# Side-chain replacements in a minibinder for muconolactone Delta-isomerase

The target was muconolactone Delta-isomerase from Actinomycetes.

Target sequence: MRFHVRMDVHLPPDLDPQTRDDLITTEKAYSQDLQRAGKWPHIWRIVGEYANFSVLDVESNDELHQILSALPLFPYMKIHVTPLATHPSDVNASP

Starting binder sequence: QDEDEELTEEEEEEVAEAAETNPALGILLGSYLKAKREAKGSEAASIIFKAHRRDMLRILRKLQ

The predicted pose of the binder on its target:
């Protein structure tokens, strides 16, 4: 099942710099593990914002929520989820 | 058996103690424990275990 996910990150300005760096480093490594596992096939920077557009490919709503709620930066995120279906105009879809 | 995915009891105690003064460890430990409780045998839970265990131990070694 594929989902478009927008993640906006709002770190507190008074967050301890070492804590911020540890969370950002862990977030990157965690997301890369999921990408390598095929669960997070696309991630793009939203130009000019500390935010991303992503596509996740998972087995259920529960798996998606589990992945998102386990993000190290989750306490500082606003997340918007849009479920996706196959579009009949996709060149890889049946005629 | 490959039990390298989970913290040992000793490691968990060390992380929990350090988390009292390190918010990043607190967040990671909370996420790790939730995954451990909710989804044994799930592919997502396995990825969460491995990632958060690795990073908690990395942070813990940096503090020592």
């Amino acid at each position: 099942m594929r989902f478009h996910v927008r993640m906006d990150v709002h770190l507190p300005p008074d967050l301890d710099p070492q804590t911020r760096d540890d969370l950002i480093t862990t977030e990157k490594a965690y997301s890369q593990d999921l990408q390598r596992a095929g669960k997070w096939p696309h991630i793009w920077r939203i130009v000019g914002e500390y935010a991303n557009f992503s596509v996740l490919d998972v087995e259920s709503n529960d798996e998606l929520h589990q992945i998102l709620s386990a993000l190290p930066l989750f306490p500082y995120m606003k997340i918007h989820v849009t479920p996706l279906a196959t579009h009949p105009s996709d060149v890889n879809a049946s005629p | 058996q490959d039990e390298d995915e989970e913290l040992t009891e000793e490691e968990e105690e060390e992380v929990a103690e350090a988390a009292e003064t390190n918010p990043a460890l607190g967040i990671l430990l909370g996420s790790y424990l939730k995954a451990k409780r909710e989804a044994k045998g799930s592919e997502a839970a396995s990825i969460i275990f491995k990632a958060h265990r690795r990073d908690m131990l990395r942070i813990l070694r940096k503090l020592q």

All structures and outcomes described here were computed predictions, and none was measured in an experiment.

## Ile48→Arg

With Ile48→Arg in helix 3, the binder was predicted to bind far more weakly than the starting design, which remained the baseline. The isoleucine had nestled against the target's Tyr30, Gln66 and Ala70. The arginine variant could not be placed reliably on the target, probably because a long, charged side chain suited this largely nonpolar spot poorly.

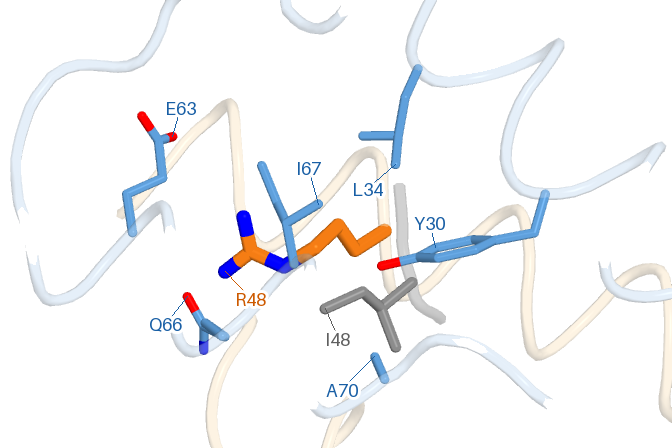
Ile48→Arg overlaid on the baseline pose, with the old side chain in gray, the new one in orange and target residues, including Tyr30, Gln66 and Ala70, in blue. The close-ups each come from a single predicted structure, whose polar contacts are dashed; the text counts only contacts that most of the models share.

## Arg54→Lys

Arg54→Lys, also in helix 3, made the modelled interaction weaker. Arginine had formed a salt bridge with the target's Asp33, whereas lysine found no lasting partner. Both carry a positive charge, so the difference may have lain in arginine's longer reach and its flat guanidinium group, which pairs well with a carboxylate.

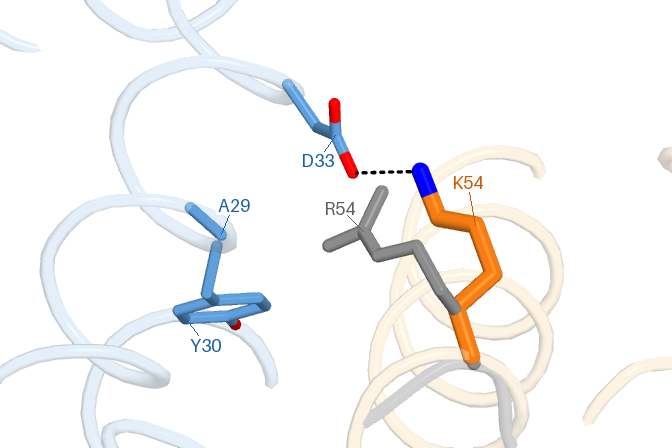
Arg54→Lys beside target residues Ala29, Tyr30 and Asp33.

## His52→Ile

The helix 3 replacement His52→Ile was expected to hurt badly. Histidine had rested against the target's Tyr30 and Pro72 and hydrogen-bonded to the backbone of its Ala70. With isoleucine, no trustworthy arrangement of the complex emerged. Its side chain has neither a ring nor a hydrogen-bonding group, and either loss could have mattered.

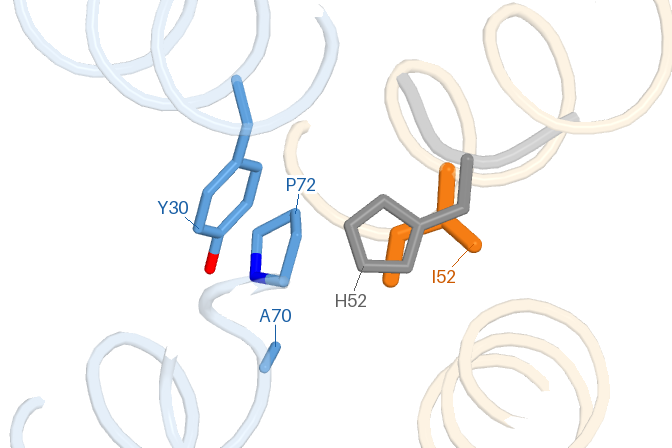
His52→Ile overlaid on the baseline pose, with target residues Tyr30, Ala70 and Pro72.

## Ile27→Met

In helix 2, Ile27→Met gave a variant predicted to bind more weakly. Isoleucine had touched the target's Leu23 and Pro72; methionine kept Leu23 but traded Pro72 for Pro75 and Tyr76. Farther away, binder Ile47 lost contact with target Lys39. The longer, more flexible side chain reached new neighbours, apparently without making up for what was lost.

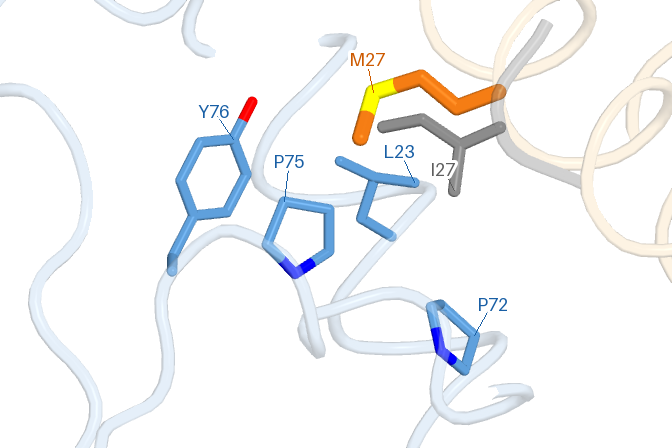
Ile27→Met among target residues Leu23, Pro72, Pro75 and Tyr76.

## Asp55→Ser

Asp55→Ser in helix 3 made the modelled interaction stronger, and this variant became the baseline. Aspartate had simply leaned on the target's Thr26, while serine kept that contact and added a hydrogen bond to it. A small, neutral hydroxyl was plausibly a better partner here than a carboxylate, which is costly to pull out of water.

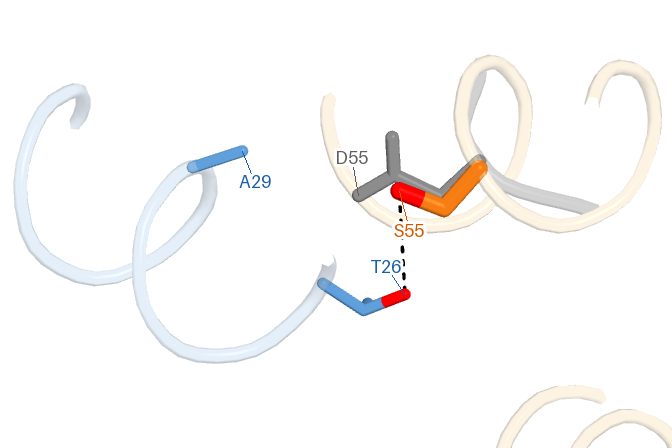
Asp55→Ser next to target residues Thr26 and Ala29.

## Lys62→Arg

With Lys62→Arg, near the end of helix 3, the binder was predicted to bind more tightly, so the replacement joined Ser55 in the baseline. Arginine preserved lysine's salt bridge to the target's Asp22 and also lay against its Gln18. That broader contact seemed to outweigh the loss of packing between binder His52 and target Pro72.

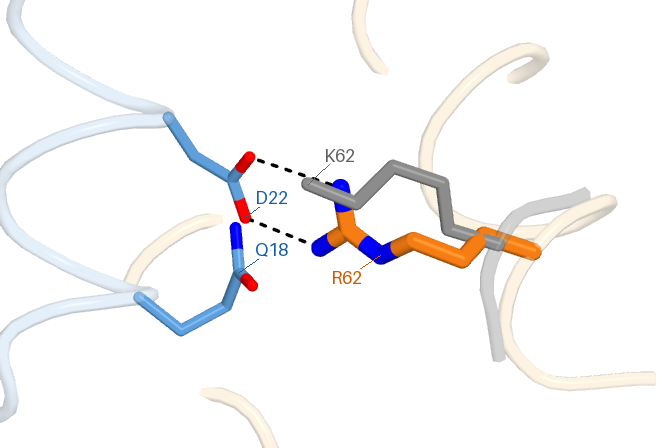
Lys62→Arg with target residues Gln18 and Asp22.

## Ala24→Leu + Ile47→Leu

The modelled interaction became much weaker with Ala24→Leu + Ile47→Leu, and neither was kept. In helix 2, position 24 shifted from the target's Thr19 and Leu23 to its Asp22 and Leu23. In helix 3, Leu47 retained target Leu34 and Lys39 and picked up Ala37, but gave up isoleucine's contacts with Tyr30 and Asp33.

Binder Arg58 took over from Ser55 in hydrogen-bonding to target Thr26, while binder Ile27 and Ile59 parted from target Leu23 and Asp22, respectively. Extra bulk at 24 or different branching at 47 may have nudged the helices out of place, but the pair left the cause unresolved.

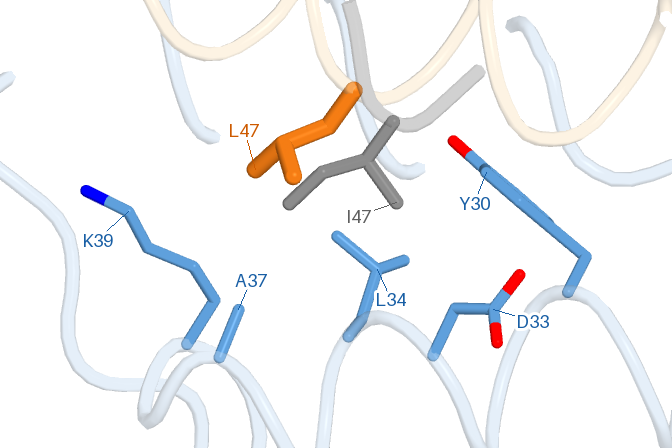
Ile47→Leu among target residues Tyr30, Asp33, Leu34, Ala37 and Lys39.

## Ile27→Met + Glu43→Ser

Together, Ile27→Met + Glu43→Ser were expected to help, and both entered the baseline. In the loop before helix 3, Glu43 had lain against the target's Lys39 in a salt bridge. Serine instead hydrogen-bonded to target Lys39, Glu59 and Glu63, and a neutral hydroxyl could plausibly approach those acids more easily than another glutamate could.

Met27 kept target Leu23 and exchanged Pro72 for Tyr76. Binder Leu28 and Ala44 gained contacts with target Leu23 and Lys39, respectively, while binder Ala24 lost target Leu23 and binder His52 lost target Tyr30. Methionine alone had been unfavorable on an earlier baseline, but serine was not tested alone, so the gain could be assigned only to the pair.

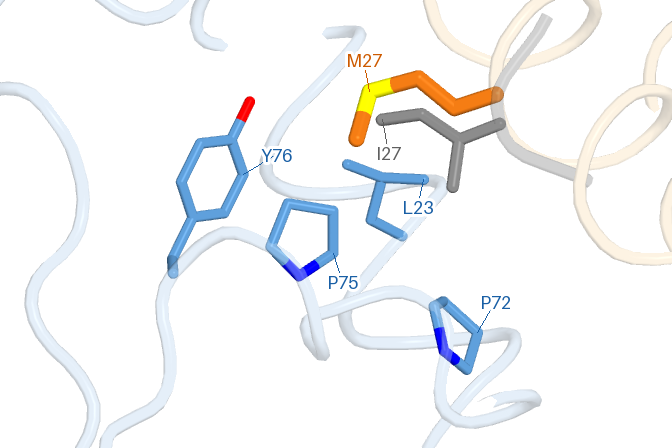
Ile27→Met with target residues Leu23, Pro72, Pro75 and Tyr76.

## Pro23→Trp

Predicted binding was weaker after Pro23→Trp in helix 2. Proline had only grazed the target's Thr19, and tryptophan made fuller contact with it, so the contacts did not explain the result. One possibility was that proline's rigid ring helped shape this part of the binder.

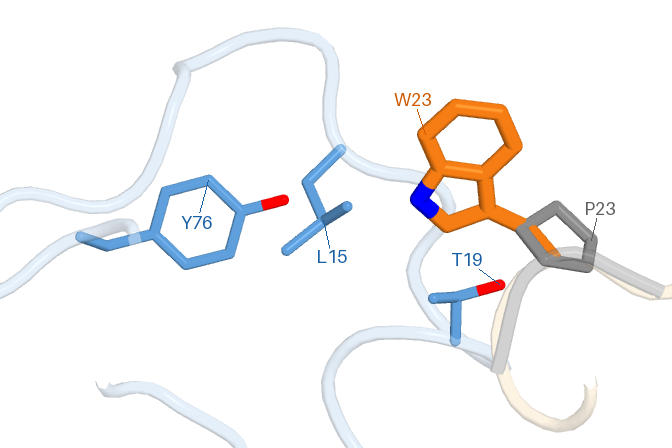
Pro23→Trp near target residues Leu15, Thr19 and Tyr76.

## Gln1→Asn + Ala24→Val

The variant carrying Gln1→Asn + Ala24→Val was predicted to bind more weakly. Position 1, at the binder's N-terminus, had no persistent target contact in either form. Valine kept alanine's contacts with target Thr19 and Asp22 and added Leu23.

Its helix 2 neighbours rearranged, however: Leu28 lost target Leu23 and Pro72, and Met27 moved from target Tyr76 to Pro72. A new hydrogen bond from binder Glu38 to target Gln66 and renewed contact between binder His52 and target Tyr30 apparently did not compensate.

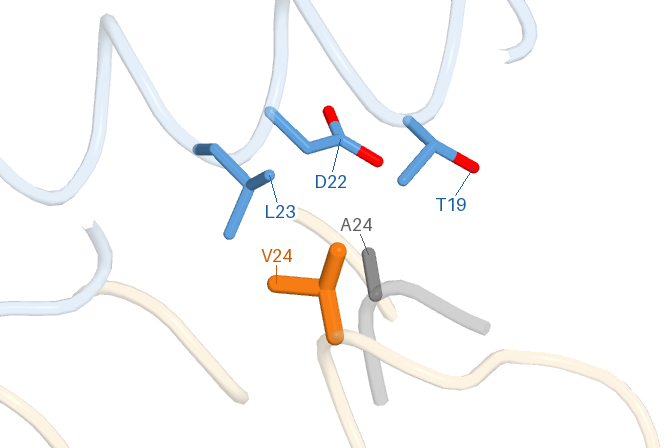
Ala24→Val beside target residues Thr19, Asp22 and Leu23.

## Arg62→Tyr

Arg62→Tyr weakened the modelled interaction sharply. The salt bridge to the target's Asp22 and the contact with its Gln18 both vanished, and tyrosine formed nothing stable in their place. Since lysine and arginine had each paired with that aspartate, this end of helix 3 appeared to need a positive charge more than bulk.

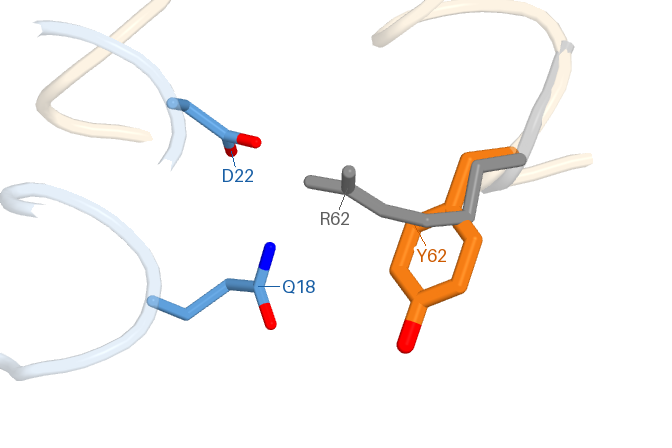
Arg62→Tyr near target residues Gln18 and Asp22.

## Glu14→Arg + Ser55→Glu

Combining Glu14→Arg + Ser55→Glu was expected to hurt a great deal. Position 14, in helix 1, held no steady contact before or after. Glu55 touched the target's Thr26 and Ala29 but lacked serine's hydrogen bond. Target Tyr30 lost binder Ile47 and regained His52, while target Leu23 regained binder Ala24.

A penalty for putting an acid back at 55 would agree with the earlier preference for serine over aspartate, although the charge reversal at 14 could also have contributed.

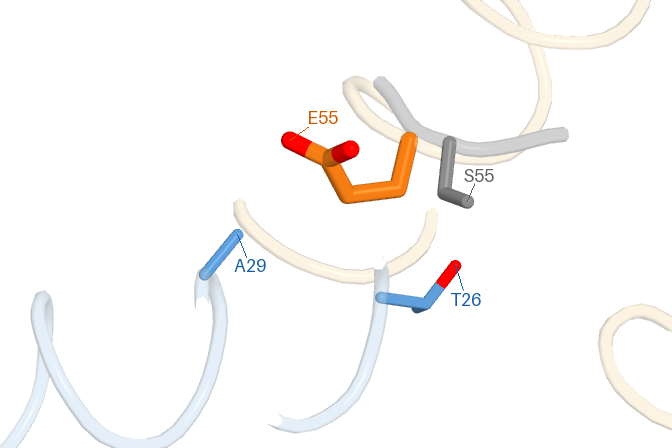
Ser55→Glu with target residues Thr26 and Ala29.

## Gln1→Asn

On its own, Gln1→Asn left predicted binding about the same, and the baseline kept glutamine. Neither amide engaged the target consistently from the binder's tip. This suggested that valine had been the costly half of Gln1→Asn + Ala24→Val.

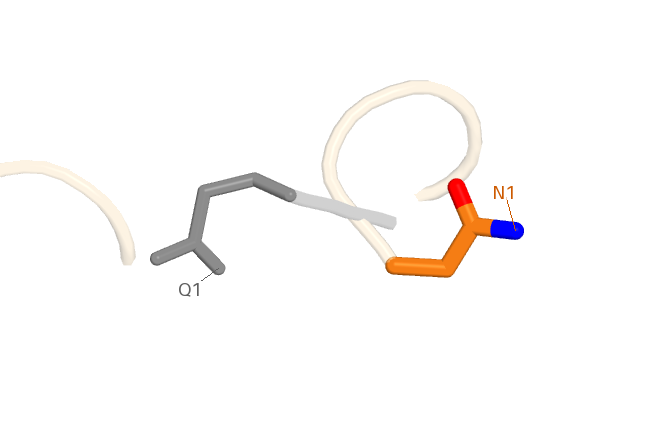
Gln1→Asn with the old binder overlaid on the new pose and no target residue close enough to draw.

## Ala24→Ser

Ala24→Ser made little difference to the modelled interaction and was not adopted. Alanine had touched the target's Thr19 and Asp22; serine dropped Thr19 but stayed against Asp22 and hydrogen-bonded to it. The exchange seemed roughly even, suggesting that this helix 2 position tolerated a polar group on a small side chain.

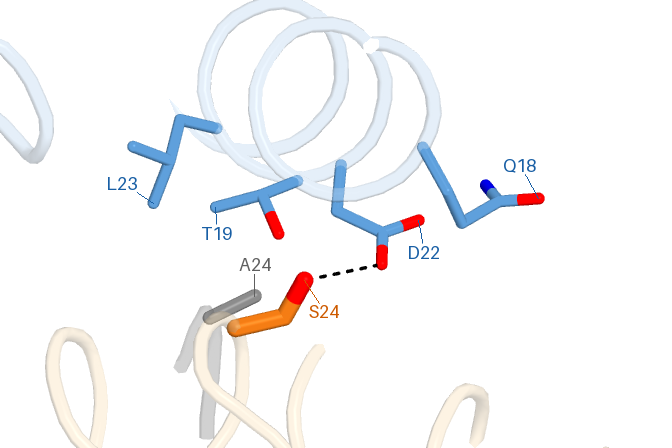
Ala24→Ser among target residues Gln18, Thr19, Asp22 and Leu23.

## Ser43→Asp + Ala51→Gly

With Ser43→Asp + Ala51→Gly, the binder was predicted to bind more weakly. Aspartate lost serine's hydrogen bonds to the target's Lys39, Glu59 and Glu63, merely brushing the lysine. Glycine lost alanine's contact with target Tyr30, though binder His52 regained that ring and binder Met27 reached target Pro75.

Either replacement could have been responsible: aspartate brought negative charge toward the target's glutamates, while glycine removed a packing methyl group and may have loosened helix 3.

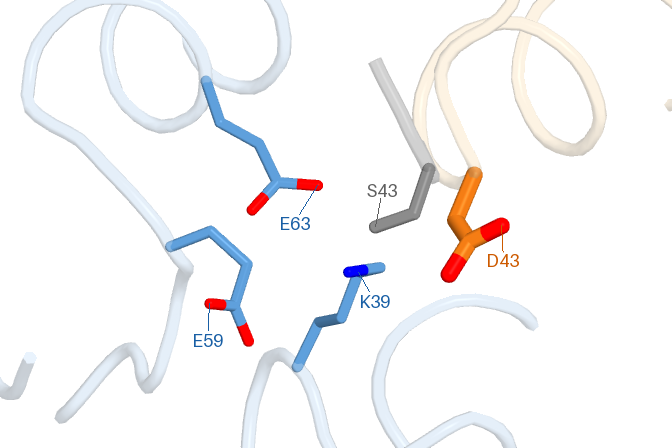
Ser43→Asp near target residues Lys39, Glu59 and Glu63.

## Leu28→Tyr

Leu28→Tyr in helix 2 was expected to hurt severely. Leucine had fitted among the target's Leu23, Thr26 and Pro72, whereas the tyrosine variant had no dependable placement on the target. A rigid, hydroxyl-tipped ring was probably too large or too polar for that niche.

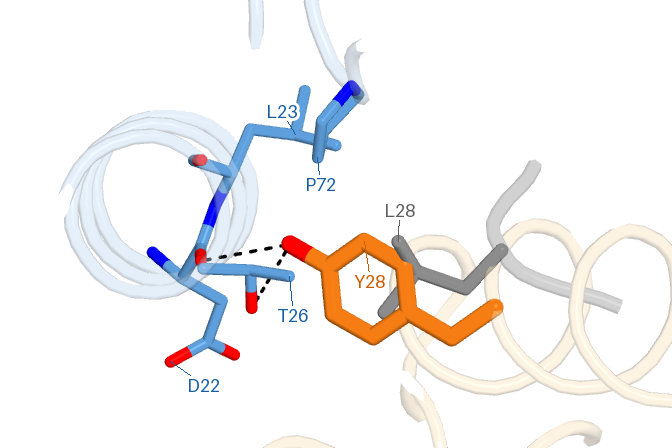
Leu28→Tyr overlaid on the baseline pose, with target residues Asp22, Leu23, Thr26 and Pro72.

## Ile59→Met

The modelled interaction got far weaker with Ile59→Met in helix 3. Both side chains rested against the target's Asp22, so the contacts offered no explanation. Isoleucine's compact, branched shape may have supported the local packing in a way that flexible methionine could not.

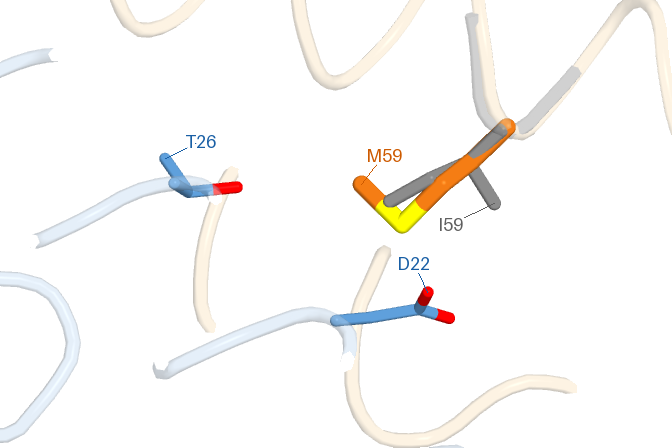
Ile59→Met beside target residues Asp22 and Thr26.

## Asp2→Glu + Ala24→Val

Asp2→Glu + Ala24→Val led to weaker predicted binding, leaving the baseline unchanged. Neither acid at position 2, in the binder's N-terminal loop, had a lasting target partner. Valine again added target Leu23 to its contacts with Thr19 and Asp22.

The earlier rearrangement recurred: binder Leu28 lost target Leu23 and Pro72, binder Met27 swapped target Tyr76 for Pro72, and binder Glu38 and His52 gained target Gln66 and Tyr30, respectively. Seeing this with a different companion replacement strengthened the inference that valine displaced its neighbours from their packing sites.

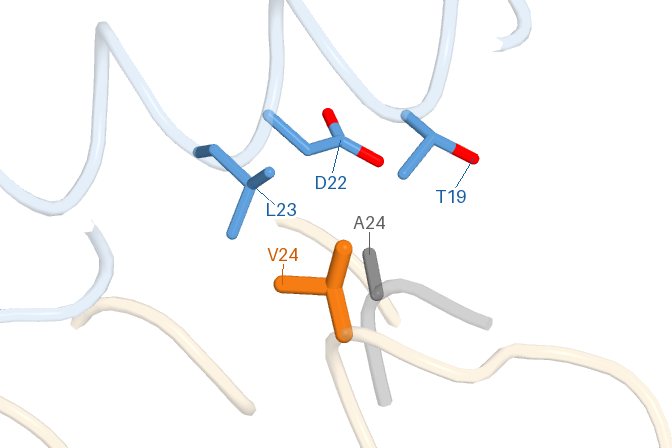
Ala24→Val with target residues Thr19, Asp22 and Leu23.

## The final design

The best design carried Ile27→Met + Glu43→Ser + Asp55→Ser + Lys62→Arg. It was predicted to bind far more tightly than the starting binder, and its interface was modelled with confidence.

Final binder sequence: QDEDEELTEEEEEEVAEAAETNPALGMLLGSYLKAKREAKGSSAASIIFKAHRRSMLRILRRLQ

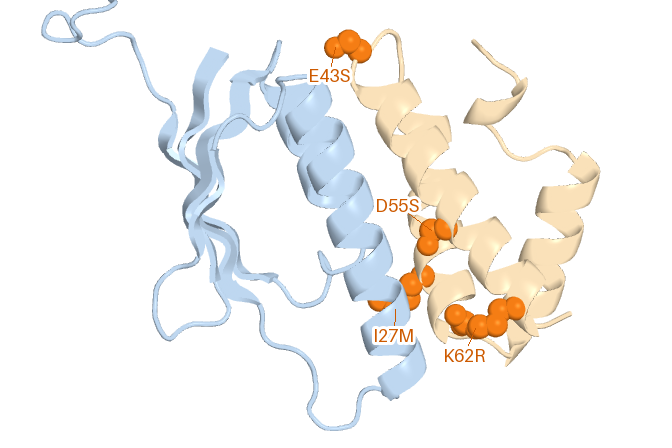
The whole final complex, with the target in pale blue, the binder in pale orange and the side chains that differ from the start as orange spheres.

## What this target wants from a binder

The predictions favored a closely fitted, mostly nonpolar core. On binder helix 3, Ile47, Ile48 and Ala51 gathered around target Tyr30, while His52 hydrogen-bonded to the backbone of target Ala70. On helix 2, Leu28 sat among target Leu23, Thr26 and Pro72, and position 24 did best as a small alanine or serine. Binder Met27 was favored only in company with Ser43.

Around that core, the predictions preferred arginine at binder positions 54 and 62, facing target Asp33 and Asp22, and isoleucine over methionine at 59. Small hydroxyl side chains suited position 55, opposite target Thr26, and apparently position 43, beside target Lys39, Glu59 and Glu63. Nearby, binder Ser42 and the backbone of Ala44 added hydrogen bonds to target Gln66 and Glu63, respectively.

The predictions argued against arginine at binder position 48, isoleucine at 52, lysine at 54 and the aromatic rings tried at 23, 28 and 62. Paired replacements also cautioned, less directly, against extra bulk at 24, acids at 43 and 55, leucine at 47 and glycine at 51. Reaching more of the target was not enough, as several larger side chains gained contacts while their neighbours lost them and predicted binding weakened.